Target: a bacterial NAD(P)-binding domain-containing protein.

Target sequence: MKKVIVLGATGHTAREIITRLLEQDDVELTLFARNAKRLSGFHGERVHVVEGDARNLDDLKAAIRGQDVVINAMGGMDLGNLTEGVVQVMEELGVRRIIAISAGGIYDELPEPFNAWDKDMVGYTRPTNRKTAEVIEKPSLDYTLLRPVWLTNKPTEEVELTRKGETFKGTETSRASLGRFIADLVKHPGRHVNEDLGISQPHTDGDRPAAYR

Starting binder sequence: GGEAEVEAISAKVSKMAPGDLKLFDEYDKLKALKAASKDPGLTKRIEEAMFVIREMVYKAMQS

This is the structural model for those sequences.
């Protein structure tokens, strides 16, 4: 059994991840969130719901101990600081594998004019997402950092990847494609280790996401 | 004039859900009003209305 913990388990992207992980019969899943009531739809012998606060290091230690993979699907303006606490706990416990969601644009890598539009709309969120990448990309961790752009609920799972240092492609990322991509990383543990990847839908280039025109 | 238009947009936005795609239409209207504004007080009110929309969009986009 692969022991996997999802931090921020009540989020919409987390739901796509959880659903696809449960299709793997060798996954034992811990769902960590402040409001466990919203997770009542997830049940079974392979599902463990843990109510806790990521600001509390003792809560994190209790939940992360013995896990094989940490999936950081948390959001919000404090994400960078919360992630720093996660990394501290992982280092203390010797848990190395983390898959974390940050954001496209944190390296000013979006092509113009999309970059300017994204900065205008959500640029104030780039520092916390940048810090998330900075604290995770360390020799002590076997990380995969994902940089999605504007999230959609379209059913497509097709992705286009760009490496750190490359100009980003696309303006949209479906939550379904994040769920599938992350679940595949759990299924195939050697894929994309120590990589920082832009992730989006093919054929979504433009000056802003098509869904937001 | 401009002040009445900002108030009308703000009233409309206050009734919208954070994920409503029409928020971007109202945001673009505010950008146009800002570009045309010669009154610093009106400009500040426009910027405040634009920030409200950005906060709504961000809440909708949180995972």
């Amino acid at each position: 059994m692969k022991k996997v913990i999802v931090l921020g388990a009540t989020g919409h992207t987390a739901r796509e991840i959880i659903t696809r992980l449960l299709e793997q019969d060798d996954v034992e899943l811990t769902l960590f969130a402040r409001n466990a009531k919203r997770l009542s739809g997830f049940h079974g012998e392979r599902v463990h719901v843990v109510e806790g606060d990521a600001r509390n290091l003792d809560d994190l230690k209790a939940a992360i101990r013995g896990q094989d993979v940490v999936i950081n699907a948390m959001g919000g303006m404090d994400l960078g600081n919360l992630t720093e606490g996660v990394v501290q706990v992982m280092e203390e416990l010797g848990v190395r594998r983390i898959i974390a969601i940050s954001a496209g644009g944190i390296y000013d890598e979006l092509p113009e004019p999309f970059n300017a539009w994204d900065k205008d709309m959500v640029g104030y969120t780039r520092p916390t997402n940048r810090k998330t990448a900075e604290v995770i990309e360390k020799p002590s961790l076997d990380y995969t950092l994902l940089r999605p752009v504007w999230l959609t609920n379209k059913p497509t799972e097709e992705v286009e990847l760009t490496r750190k240092g490359e100009t980003f492609k696309g303006t949209e990322t479906s939550r379904a494609s994040l769920g599938r991509f992350i679940a595949d990383l759990v299924k195939h543990p050697g894929r994309h280790v120590n990589e920082d990847l832009g992730i989006s839908q093919p054929h979504t280039d433009g000056d802003r996401p098509a869904a937001y025109r | 004039g401009g002040e009445a238009e900002v108030e009308a947009i703000s009233a409309k936005v206050s009734k919208m859900a954070p994920g409503d795609l029409k928020l971007f239409d109202e945001y673009d209207k505010l950008k146009a009003l800002k570009a045309a504004s010669k009154d610093p007080g009106l400009t500040k009110r426009i910027e405040e209305a634009m920030f409200v929309i950005r906060e709504m969009v961000y809440k909708a986009m949180q995972s």

Every structure and outcome described here reflects how a prediction model saw the interface, and none was measured at the bench.

Trial 1 applied Y27H+R54Q to the starting binder. Y27, on its second helix, had hydrogen-bonded to target D120 and rested against D120 and M121, while R54, on its third helix, also leaned on target M121. The modelled interface improved greatly, and this variant became the incumbent. H27 kept only the M121 contact. Q54 stayed against M121, hydrogen-bonded to the backbone of target D120 and used its own backbone to bond with target Y124. That tyrosine also met binder F51 and lost its bond to binder E55. A neutral amide may suit this stretch of target backbone, though neither mutation could be credited alone.

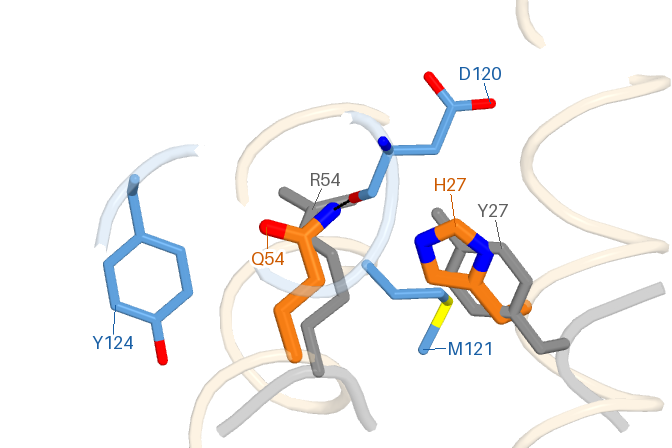
Y27H+R54Q, with the old side chains in gray, the new ones in orange, and target D120, M121 and Y124 in blue. Throughout, dashed lines are the polar contacts of just the one model drawn; a bond that most other predictions lack is treated as absent in the text.

Trial 2 tested D28I, replacing a second-helix aspartate that formed a salt bridge with target R208. Compared with the incumbent, the modelled interface deteriorated sharply. I28 found no lasting partner, and binder F24 lost its contact with target W150. Isoleucine cannot complement the charge of arginine, so the missing salt bridge was the likeliest cause, perhaps compounded by looser packing nearby.

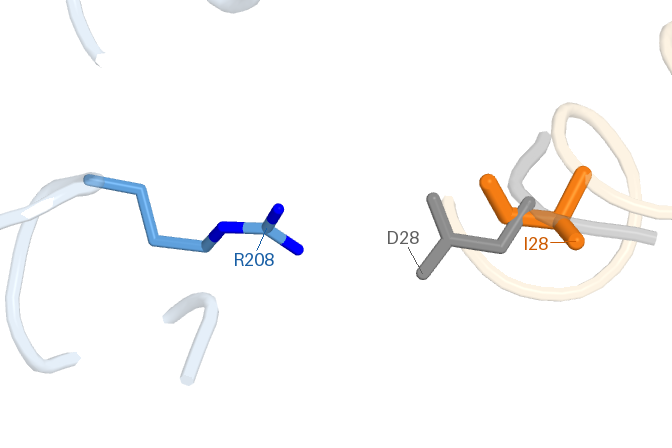
D28I beside target R208.

In trial 3, H27K+K31N changed the second helix where H27 lay against target M121 and K31 paired with target D120. A large deterioration of the modelled interface followed. The binder could not be placed reliably, leaving no new contacts to interpret. Removing the positive charge opposite D120 was a plausible cost, but it could not be separated from the change at position 27.

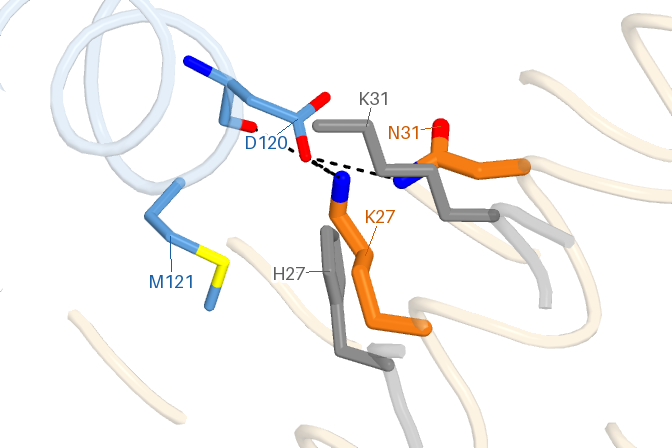
H27K+K31N near target D120 and M121.

Trial 4 combined F24V+D28K. On the second helix, F24 had nestled among target W117, M121, W150 and Y212, and D28 had paired with target R208. The modelled interface deteriorated. V24 reached only W117 and Y212, and K28 made no consistent contact. Valine was probably too small for this largely aromatic patch, and lysine carries the same charge as R208, so either mutation could have contributed.

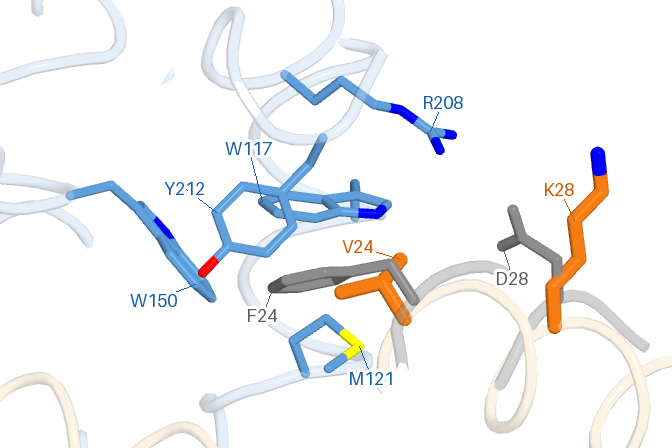
F24V+D28K with target W117, M121, W150, R208 and Y212.

Trial 5 made the single mutation Q54H. The glutamine had touched target M121 and formed hydrogen bonds to the backbone of target D120 and, through its own backbone, to target Y124. With histidine there, the modelled interface deteriorated. H54 preserved all of these interactions, so the contacts did not explain the result.

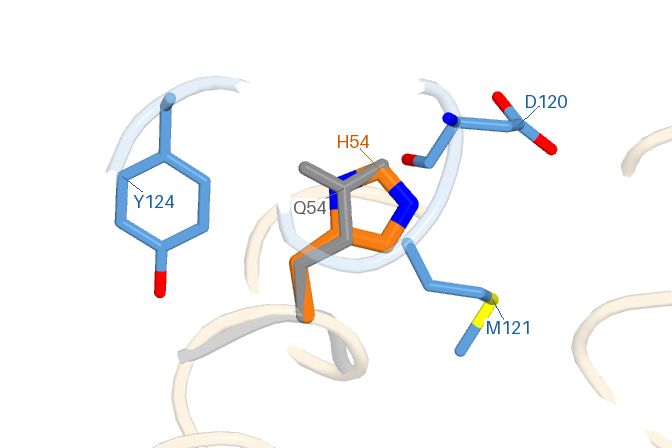
Q54H alongside target D120, M121 and Y124.

Trial 6 introduced Q54R+S63H. Q54 had engaged target D120, M121 and Y124, whereas S63, at the binder's C terminus, only grazed target H12. The modelled interface deteriorated markedly. R54 kept the bond to the D120 backbone and added a salt bridge to that residue, but no longer bonded to Y124. H63 hydrogen-bonded with target H12 and T13 and pressed against target T13, I101 and L151, while the backbone bond to target R175 passed from binder M61 to Q62. The added contacts may have come at the price of a displaced tail, although the arginine could equally have been responsible.

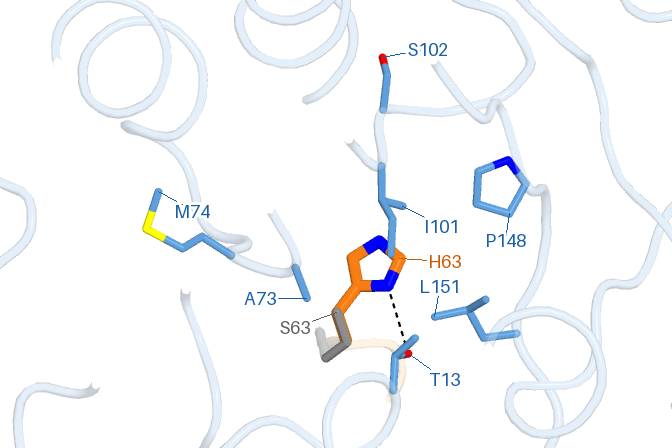
S63H among target residues including T13, I101 and L151.

The mutations in trial 7 were H27Y+F51L. H27 had contacted target M121, and F51, on the third helix, had rested on target Y124. Here the modelled interface deteriorated severely, and the prediction gave no trustworthy arrangement of the two proteins. Both a preference for histidine at 27 and a need for the aromatic ring at 51 would fit, but there were no contacts to decide between them.

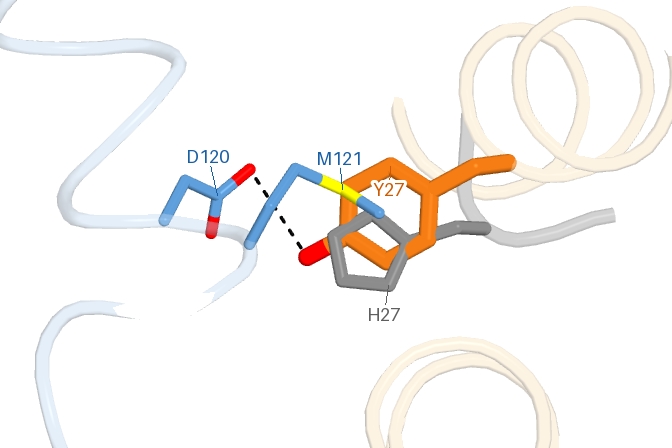
H27Y next to target D120 and M121.

Trial 8 examined L21Y+D28N on the second helix, where L21 touched target Y212 and D28 formed its salt bridge with target R208. The result was a steep deterioration of the modelled interface. Y21 reached target A211 as well as Y212, but N28 had no stable contact, and binder F24 traded target W150 and Y212 for R208. Asparagine resembles aspartate without the charge, which again suggested that the charge mattered. The bulkier tyrosine might also have disturbed F24.

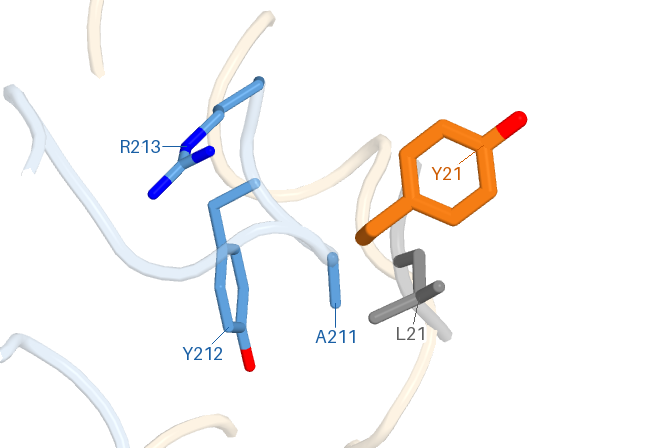
L21Y with target A211, Y212 and R213.

Trial 9 was Y58S, at a third-helix tyrosine that lay across target G76, M77 and T125. This mutation made the modelled interface deteriorate. S58 merely brushed target V122, Y124 and T125. Serine retains a hydroxyl but lacks the reach and broad surface of the ring, so lost packing was the probable reason.

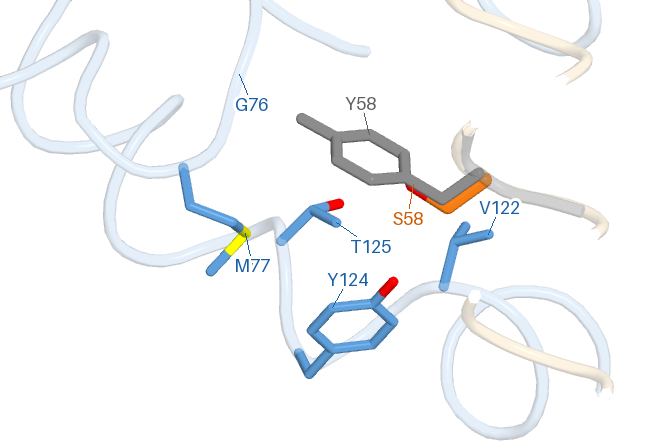
Y58S amid target G76, M77, V122, Y124 and T125.

Trial 10 brought in K31R+M61I. K31 had formed a salt bridge with target D120. M61, near the end of the third helix, had contacted target W150 and L151 and bonded through its backbone to target R175. The modelled interface improved, and both mutations entered the incumbent. R31 kept the salt bridge despite lying near the positive charge of target R208. I61 kept the R175 bond and sat against target W150 and Y212. A compact, branched side chain may fit those rings well, and arginine may engage D120 more favorably, but the trial did not separate the two effects.

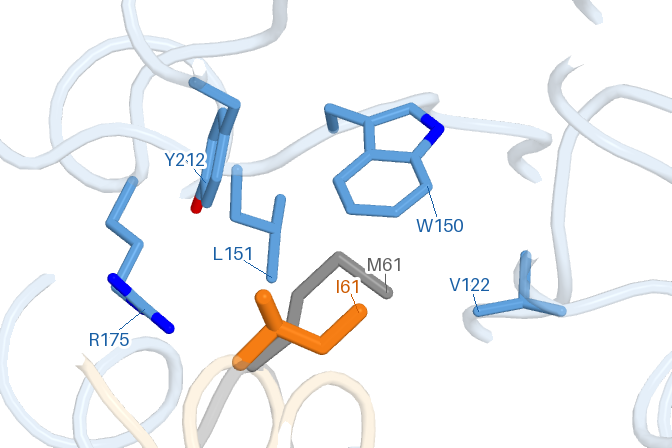
M61I with target V122, W150, L151, R175 and Y212.

Trial 11 placed Q62F in the binder's tail, where glutamine had made only glancing contact with target G75 and G76. The modelled interface improved, so F62 was carried forward. Its ring settled against target V149 and W150. Elsewhere, binder Y58 gained a hydrogen bond to the backbone of target G76 and left target M77, and binder S63 lost a backbone bond to target H12. The gain probably came from covering a hydrophobic surface that the polar glutamine had left unused.

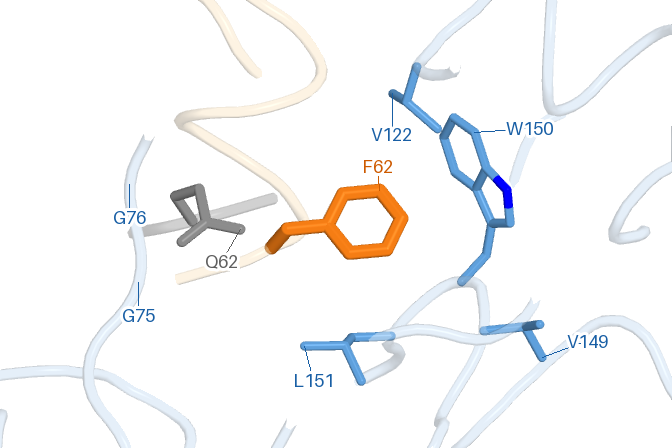
Q62F near target residues including G75, G76, V149 and W150.

In trial 12, Q54I replaced the glutamine that bonded to the backbone of target D120 and touched target M121. Against the updated incumbent, the modelled interface deteriorated greatly. I54 contacted target M121 and Y124 without the hydrogen bond, and binder F62 slipped off target V149. A nonpolar side chain cannot satisfy a backbone polar group, which likely explained part of the loss. The bond was not the whole explanation at this position, since histidine had kept it and still fallen short.

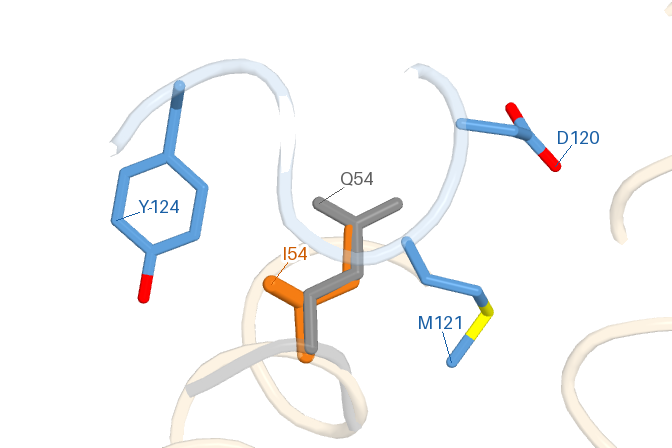
Q54I beside target D120, M121 and Y124.

Trial 13 joined Q54N+F62Y. Q54 had engaged target M121 and the D120 backbone, and F62 had covered target V149 and W150. Together the mutations caused the modelled interface to deteriorate. N54 retained the glutamine's contacts and added target Y124. Y62 moved to target L151, and binder S63 lost its backbone bond to target R175. The added hydroxyl may have drawn the ring off its hydrophobic site, although the shorter amide at 54 could also have played a part.

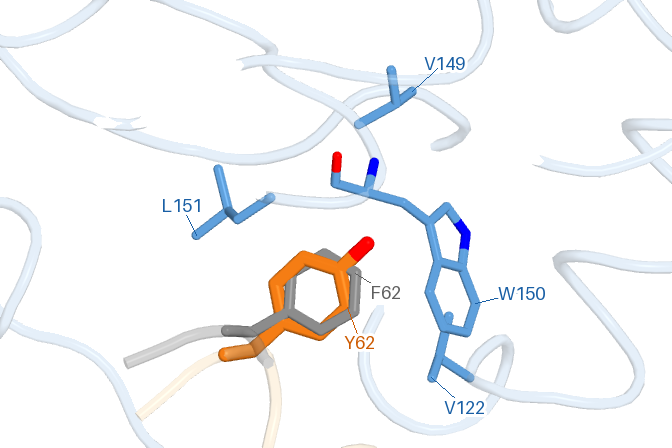
F62Y with target V122, V149, W150 and L151.

Trial 14 tested L21T, at the leucine resting on target Y212. The modelled interface was essentially unchanged, and the incumbent stayed. T21 only skimmed target A211 and Y212, which suggested that close packing at this position contributed little.

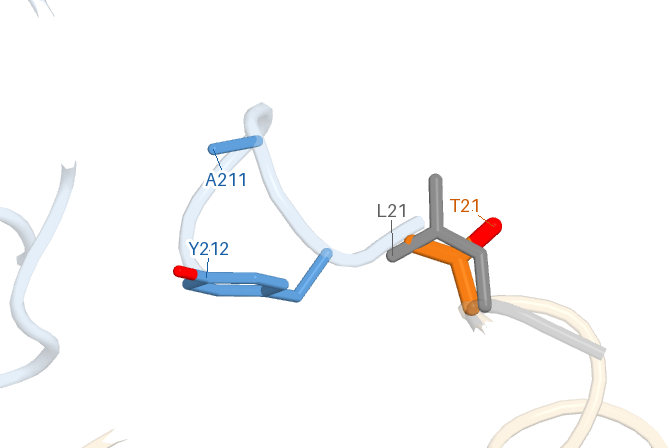
L21T alongside target A211 and Y212.

Trial 15 applied L21F+D28A, altering the leucine against target Y212 and the aspartate paired with target R208. The modelled interface deteriorated. F21 contacted target A211 and Y212, while A28 had no persistent partner. Because position 21 had tolerated threonine and every replacement of D28 had accompanied a decline, the lost salt bridge was the more likely cause.

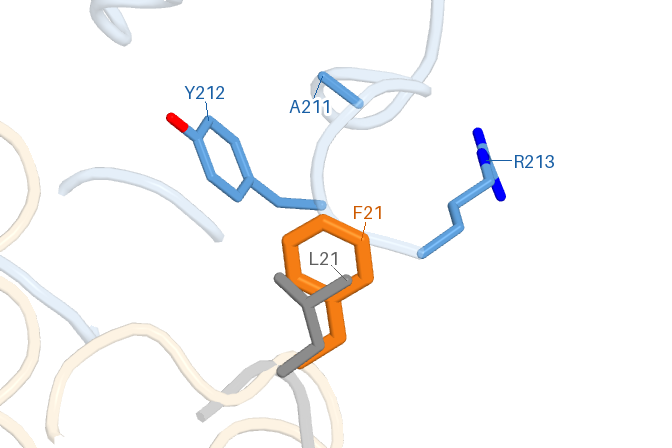
L21F near target A211, Y212 and R213.

Trial 16 made the mutation I61A. In the incumbent, I61 touched target W150, L151 and Y212 and bonded through its backbone to target R175. The modelled interface held about level, and isoleucine was retained. A61 still contacted W150 and Y212, and a hydrogen bond between its backbone and that of L151 replaced the R175 bond. A large side chain thus appeared unnecessary here, which cast doubt on branching as the reason for the gain in trial 10.

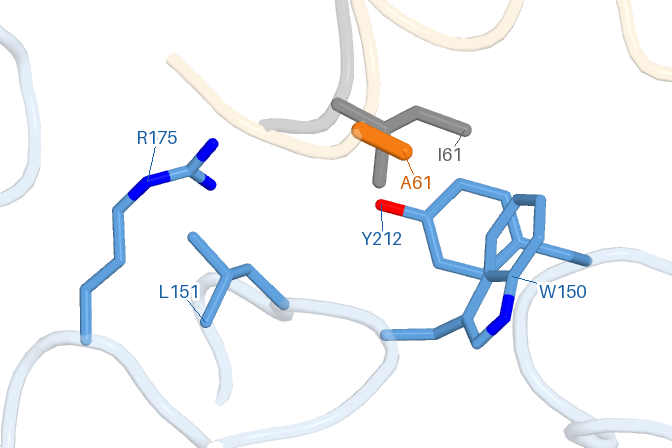
I61A with target W150, L151, R175 and Y212.

The best design overall was the incumbent from trial 11, carrying Y27H+K31R+R54Q+M61I+Q62F. Its interface was predicted with confidence and was greatly improved over that of the starting binder.

Final binder sequence: GGEAEVEAISAKVSKMAPGDLKLFDEHDKLRALKAASKDPGLTKRIEEAMFVIQEMVYKAIFS

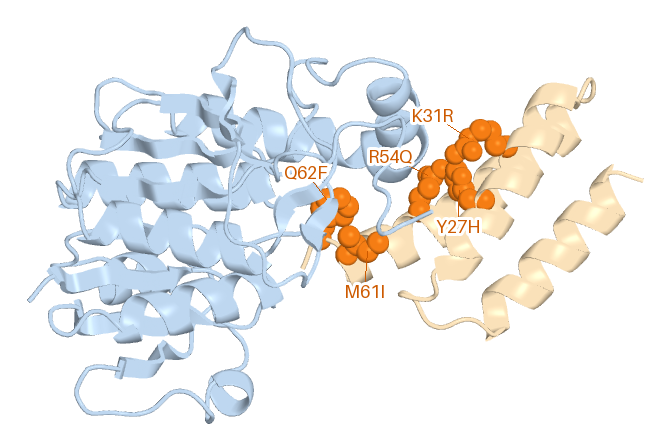
The whole final complex, with the target in pale blue, the binder in pale orange and the side chains that differ from the start as orange spheres.

Taken together, the predictions favored a binder that covered the hydrophobic surface around target M121 and W150 with aromatic and aliphatic side chains. Binder F24 spanned target W117, M121, W150 and Y212, and binder V57 also lay against M121 and W150. A large ring was preferred at binder position 58, against target G76 and T125, and phenylalanine at 62, against target V149 and W150. There was more latitude at binder 61, which accepted isoleucine or alanine, and at 21, which accepted leucine or threonine.

Around that surface, the predictions favored specific polar partners on the binder: aspartate at 28 for target R208, a positive side chain at 31 for target D120, and glutamine at 54 for the D120 backbone. The evidence for position 31, as for binder F24, H27 and F51, came only from combined mutations. The predictions disfavored removing the negative charge at 28, shrinking the rings at 24 or 58, and replacing Q54, even with residues that kept its hydrogen bond. Tyrosine at 62 and histidine at 63 appeared only in poorer double mutants, and the latter showed that extra contacts did not guarantee a better modelled interface.